# Nanobody substitutions against a DUF1311 domain-containing protein

The starting design was a 122-residue nanobody (VHH) lying across a helical face of a DUF1311 domain-containing protein from Gammaproteobacteria.

Target sequence: MQEQYQQRQADAARAEAERVGNSGPLYDHYEGCLNQSWERALEGGADALGAYQIGVQHCHYELELLCDYYGVSSCYQDAEASNRVLFRLLRENYAGKLVF

Starting design: EVQLVESGGGLVQPGRSLTLSCAASGFMFHSAIMGWYRQAPGKQRELVAAIRRGTTNYADSVKGRFTISRDNAKNSIYLQMNSLRPEDTALYYCALLVSLVILGKLLSETYWGQGTQVTVSS

Predicted structure:
Amino acid sequence: MQEQYQQRQADAARAEAERVGNSGPLYDHYEGCLNQSWERALEGGADALGAYQIGVQHCHYELELLCDYYGVSSCYQDAEASNRVLFRLLRENYAGKLVF
Amino acid sequence: EVQLVESGGGLVQPGRSLTLSCAASGFMFHSAIMGWYRQAPGKQRELVAAIRRGTTNYADSVKGRFTISRDNAKNSIYLQMNSLRPEDTALYYCALLVSLVILGKLLSETYWGQGTQVTVSS
């Protein structure tokens, strides 16, 4: 199942974070999950908002791993704020479908 | 939304040190590039130092004297400026480059702070 497979890859990112002693691999994995999910949604015909929402929901486990490791109480809020900036980039470049 | 607030500028004598700080708020961009730029009167804005995670890059004119660092818990970057020279006099800006590659297209936007003045003079 795709979610189970993604969870195993996220667990590998946690192990790498522990080996290198920082949250970087977990952050990379979370951002990669978002990017990949957004690309698939856009290719499937979603608009920018739909793609954004799909990715945020799909990558929730990766965010949980990041925030558990990071340990800062504002982690979810900070991630949400960062995601809204990325959404702005998506919206500005995929705001509407091309009209023929 | 994205705010970048620089501090730590001032008037110092040549050979002295300063530490600049930039507090970023309302976001966490662990993989984003952050950095310091400077603009002297009559000159174009130039890169001083940049950091992405632990990877750093410096302008040749500041290598060995300036050190950029990042504190992800405080969402802040710092510029330690040692052995300051008169030619380091400039308005120093904190910058955040946000980028995303999606479907082969690079999307990016740069955010700038208001700047903090560094003046090196006897």

Residues are numbered sequentially along each chain, without an antibody scheme. In CDR1, M28 sat among target Y27, L66, D78 and A79, while R53 in CDR2 formed a salt bridge with target D28. CDR3 laid L100, I102, L103 and L107 over a patch including target W38, L89, L90 and Y94, and paired E109 with target R88.

All structures and binding outcomes here were computed, and none was measured. Each mutant was built from and compared with the best design at that point, called the reference.

## 1. I102→V + Y111→G

Edited by I102→V + Y111→G, the binder was predicted to bind far less strongly. I102 had rested against target N35, W38, E39, L90 and Y94, and Y111 against target V85. The mutant had no reliable pose. Both substitutions removed packing surface, so either could have been responsible.

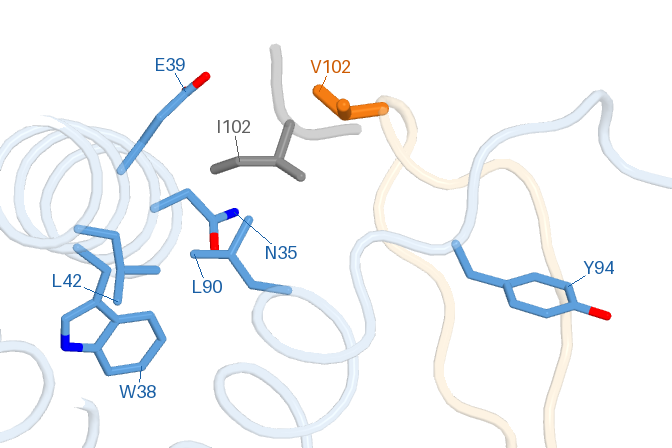
I102→V near target W38, L90 and Y94, with the old side chain gray, the new one orange and target residues blue. Throughout, dashed lines are the polar contacts of just the one model drawn; a bond that most other predictions lack is treated as absent in the text.

## 2. L107→D

The L107→D substitution greatly reduced predicted affinity. The leucine had lain against target L89 and N93, and the mutant could not be placed with confidence. Aspartate is costly to strip of water and probably made a poor neighbor for the target's leucine.

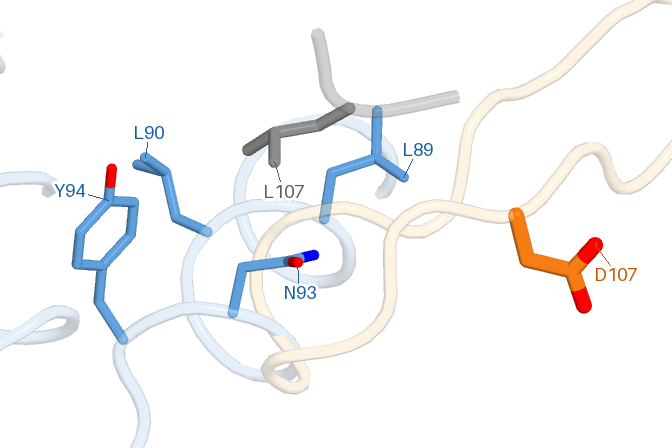
L107→D overlaid on the reference pose, near target L89 and N93.

## 3. R53→K + G104→I

R53→K + G104→I made the modelled hold much looser. R53 had paired with target D28, while G104 only grazed target E39. No dependable pose emerged. Lysine keeps the charge but lacks arginine's broad hydrogen-bonding group, and isoleucine restricts a backbone that glycine leaves flexible; either may have mattered.

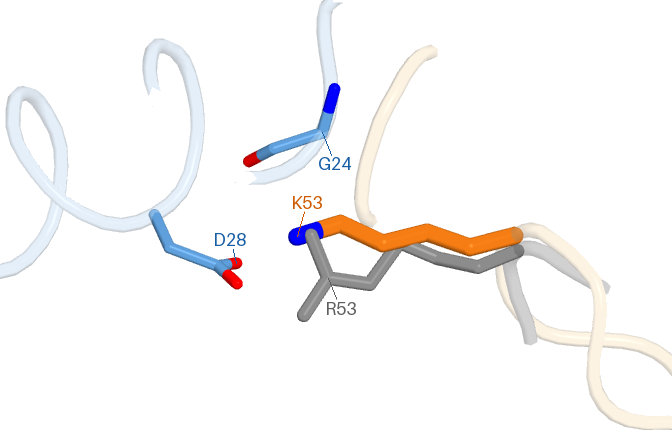
R53→K overlaid on the reference pose, near target G24 and D28.

## 4. E109→Q

With E109→Q in place, predicted binding was about the same. The glutamate had bridged to target R88 but also sat near the like-charged target E92. Glutamine merely brushed target L89, and binder R53 gained packing against target G24. Losing an attraction and a repulsion together may have balanced out. The starting design remained the reference.

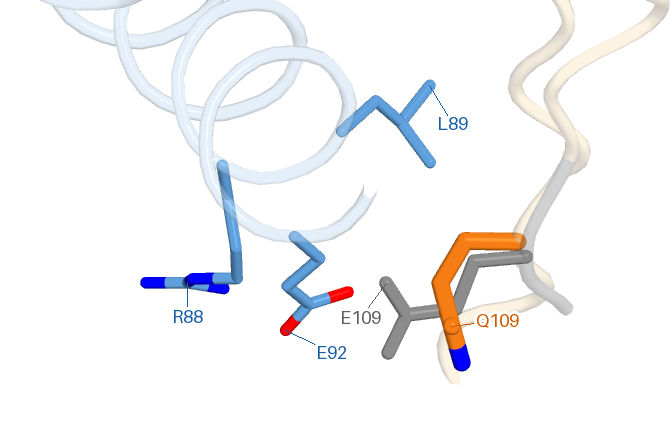
E109→Q beside target R88, L89 and E92.

## 5. M28→L + Y111→E

For the binder carrying M28→L + Y111→E, computed association was favored, and it became the reference. L28 kept most of methionine's contacts, exchanging target L66 for Y70 and losing a backbone hydrogen bond to target Y27. Binder F29 and H30 also engaged target Y70, and R53 settled against target G24. E111 gave up tyrosine's contact with target V85 for a salt bridge to target R88. A better seat for CDR1 or the new charge pair could explain the gain, but neither substitution was tried alone.

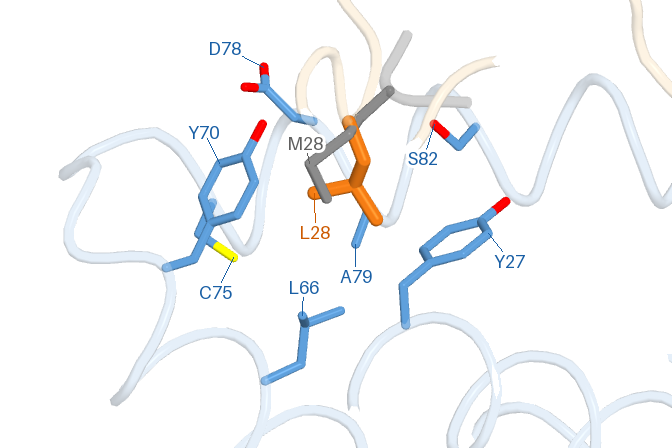
M28→L among target Y27, L66, Y70, D78, A79 and S82.

## 6. I102→R

The I102→R mutant was expected to bind far less avidly than the reference. Isoleucine had nestled against target W38, L90 and Y94, among others, and the mutant's placement was uncertain. Although target E39 was nearby, a long, charged side chain probably fitted poorly among those nonpolar groups.

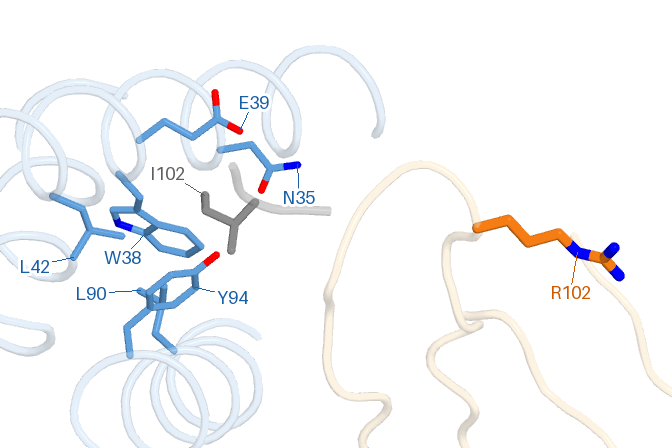
I102→R overlaid on the reference pose, near target W38, E39, L90 and Y94.

## 7. L103→R

Edited by L103→R, the binder was predicted to bind less strongly. Arginine kept the packing and backbone hydrogen bond with target E39 and formed a salt bridge with target E43, but lost leucine's contacts with target L42 and Y94. The charge pair apparently did not repay the lost hydrophobic contact.

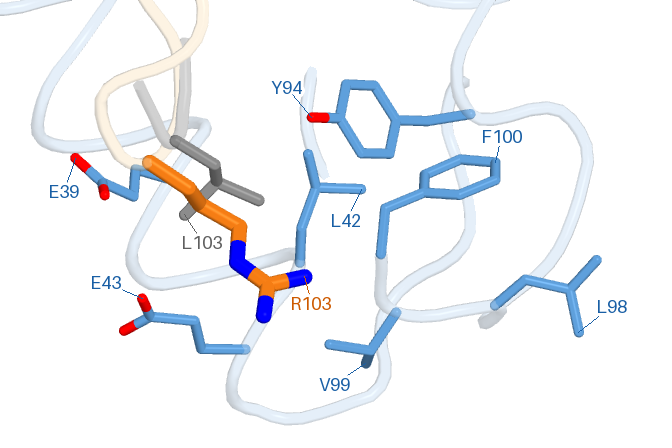
L103→R beside target E39, L42, E43 and Y94.

## 8. R52→Y + V98→I

The R52→Y + V98→I substitutions sharply reduced computed affinity. In the reference, binder R52 also formed a salt bridge with target D28, and V98 touched target V85. With no trustworthy pose for the mutant, the lost charge and crowding by isoleucine both remained possible causes.

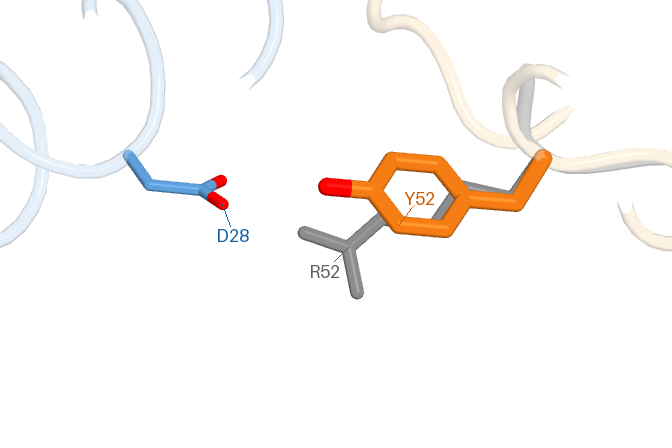
R52→Y overlaid on the reference pose, near target D28.

## 9. L28→N + R53→G

L28→N + R53→G left the predicted hold far looser, with no well-defined complex. Asparagine put a polar amide where leucine had met target Y27, Y70 and A79. Glycine removed the side chain that had bonded to target D28 and the backbone of target G24. Either loss could have been enough.

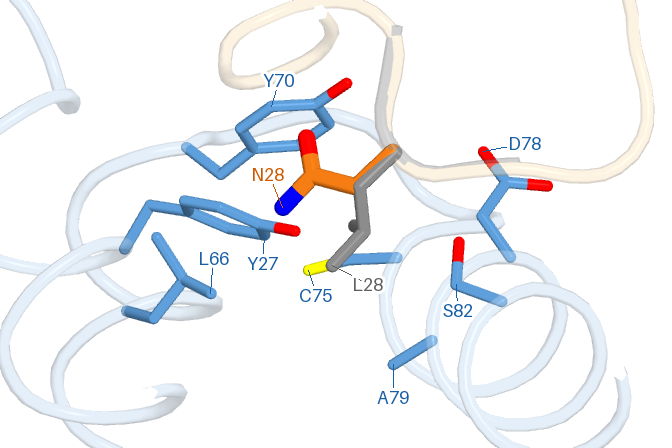
L28→N overlaid on the reference pose, among target Y27, Y70, D78 and A79.

## 10. R53→T + L100→N

With R53→T + L100→N in place, modelled binding was much weaker, and the pose was unresolved. Threonine could not reproduce the salt bridge to target D28, and asparagine was probably a poor stand-in for a leucine lying against target N35, W38 and L90. The two effects could not be separated.

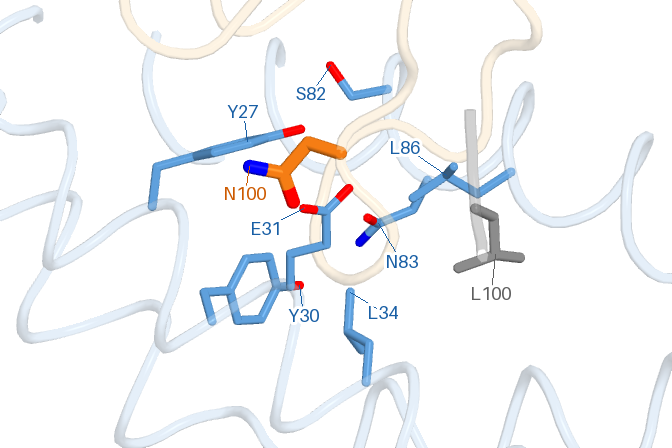
L100→N overlaid on the reference pose, with target Y27, E31, L34 and L86.

## 11. S31→I

For the binder carrying S31→I, predicted association was favored over the reference, and the substitution was carried forward. Serine had contacted target Y27, whereas isoleucine reached target S23 as well. The larger nonpolar side chain probably covered this stretch of helix more fully.

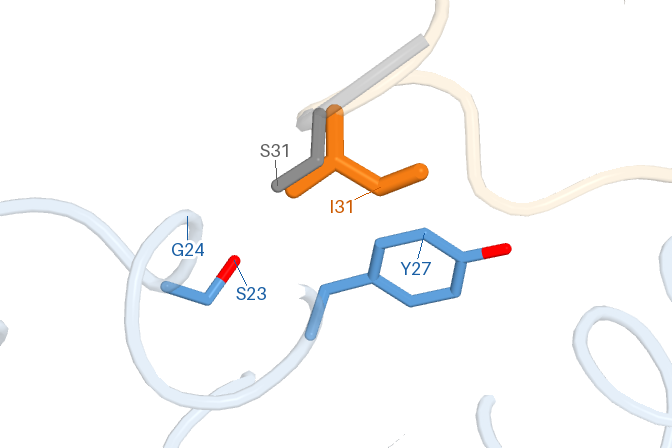
S31→I beside target S23, G24 and Y27.

## 12. S99→D + E109→S

The S99→D + E109→S mutant was expected to bind more avidly and became the reference. Binder position 99 only skimmed target E31 before and after. S109 replaced glutamate's salt bridge to target R88 with a backbone hydrogen bond and removed the like charge near target E92, while binder E111 still paired with R88.

CDR3 contacts also shifted. V98 and L100 gained target L89, and L100 gained target N93, while their respective contacts with target V85 and W38 were lost, as was that of I102 with target N35. Relieved repulsion or this repacking may have helped, but neither substitution can be credited alone.

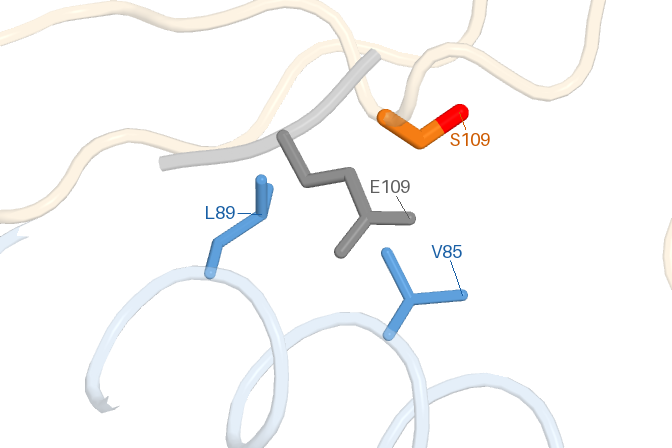
E109→S near target V85 and L89, with the previous binder overlaid on the new pose.

## 13. S109→T + E111→I

Edited by S109→T + E111→I, the binder was predicted to bind about as strongly, and the reference stood. I111 lost the salt bridge to target R88, but T109 hydrogen-bonded to that arginine and leaned on target L89. Binder V98 and L100 returned to target V85 and W38 at the cost of other contacts. The salt bridge thus appeared dispensable in this setting.

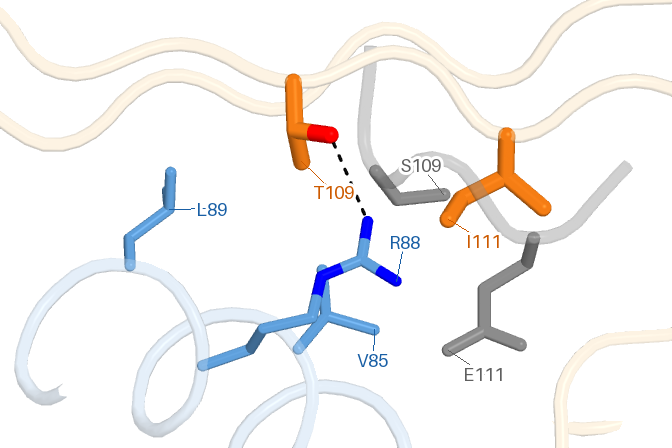
S109→T + E111→I beside target V85, R88 and L89.

## 14. I31→S + L103→F

The I31→S + L103→F substitutions greatly reduced predicted affinity. S31 lost the contact with target S23, undoing an earlier gain. L103 had rested on target N93 and Y94, whereas phenylalanine spread over target E39, L42, E43, Y94, L98 and F100. Elsewhere, binder L28 lost packing with target S82, and L100 with target N93. The ring may have displaced the binder, though the contacts did not fully explain so large a drop.

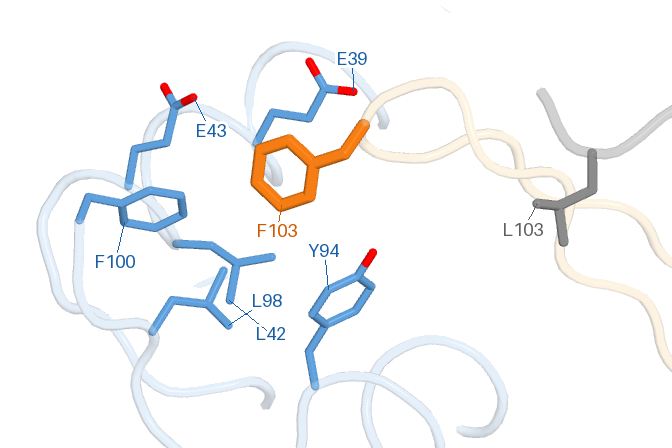
L103→F among target E39, L42, Y94 and F100, with the reference overlaid on the new pose.

## 15. S108→R + E111→D

S108→R + E111→D made the computed hold much looser. S108 had grazed target L89, R108 found no stable partner, and D111 kept the salt bridge to target R88. Binder V98 and T110 gained contacts, but I31 lost target S23 and L100 lost target L90 and N93. The shorter acid or the bulky arginine may have drawn the binder away from that packing.

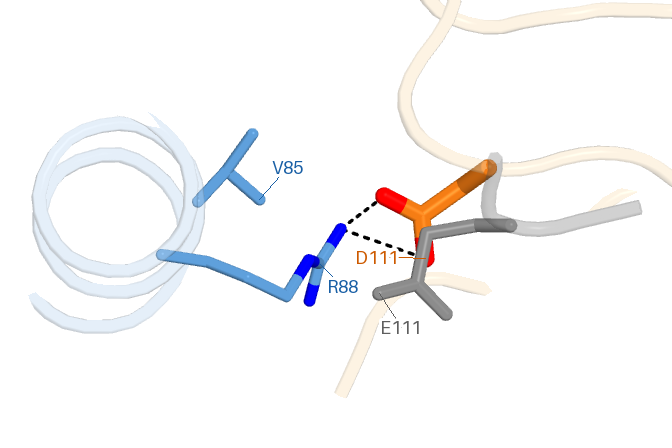
E111→D near target V85 and R88, with the reference overlaid on the new pose.

## 16. F27→R + T110→E

With F27→R + T110→E in place, predicted binding was far weaker, and no convincing pose was found. F27 had only lightly touched target Y70, D78 and S82, and T110 had just reached target R88. Such marginal contacts did not explain the loss; the new charges may have disturbed the binder's own loops.

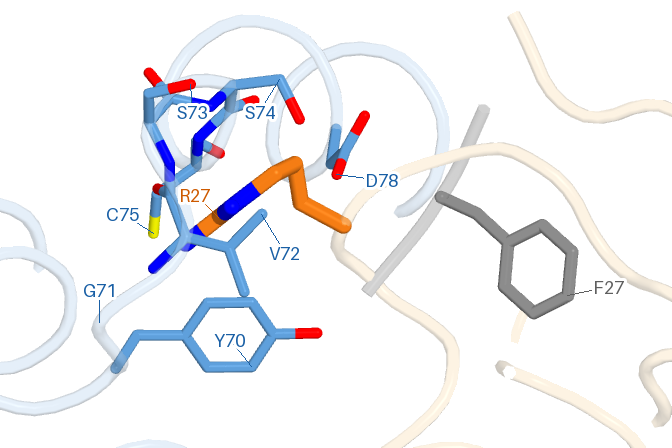
F27→R overlaid on the reference pose, near target Y70, V72 and D78.

## The best design and what the target wants

Mutant 12 was the best overall, with far stronger predicted binding than the starting design. It carried M28→L + S31→I + S99→D + E109→S + Y111→E, and its interface was modelled with confidence.

Final sequence: EVQLVESGGGLVQPGRSLTLSCAASGFLFHIAIMGWYRQAPGKQRELVAAIRRGTTNYADSVKGRFTISRDNAKNSIYLQMNSLRPEDTALYYCALLVDLVILGKLLSSTEWGQGTQVTVSS

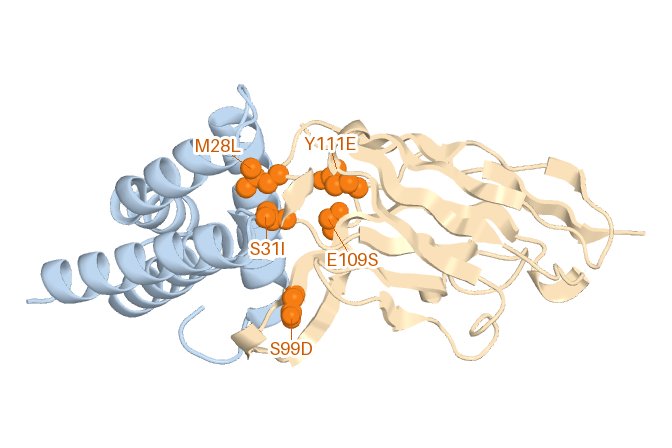
The final complex, with the target pale blue, the binder pale orange and side chains that differ from the start as orange spheres.

The predictions favored two hydrophobic patches supported by a charge pair. In CDR1, they favored leucine at 28 against target Y27, Y70 and A79, and isoleucine at 31 over target S23 and Y27, with backbone hydrogen bonds from F29 and H30 to target Y70. In CDR3, they favored aliphatic side chains at 98, 100, 102, 103 and 107 along target L89, L90, N93 and Y94. In CDR2, they favored keeping arginines 52 and 53 near target D28, although these were only replaced alongside other substitutions.

Near target R88, the best design had a small, neutral polar residue at 109 and glutamate at 111, but a salt bridge there was neither required nor sufficient. The predictions most clearly disfavored arginine at 102 or 103 and aspartate at 107. Paired substitutions that put asparagine at 28 or 100, phenylalanine at 103, or new charges at 27, 108 or 110 also fared poorly.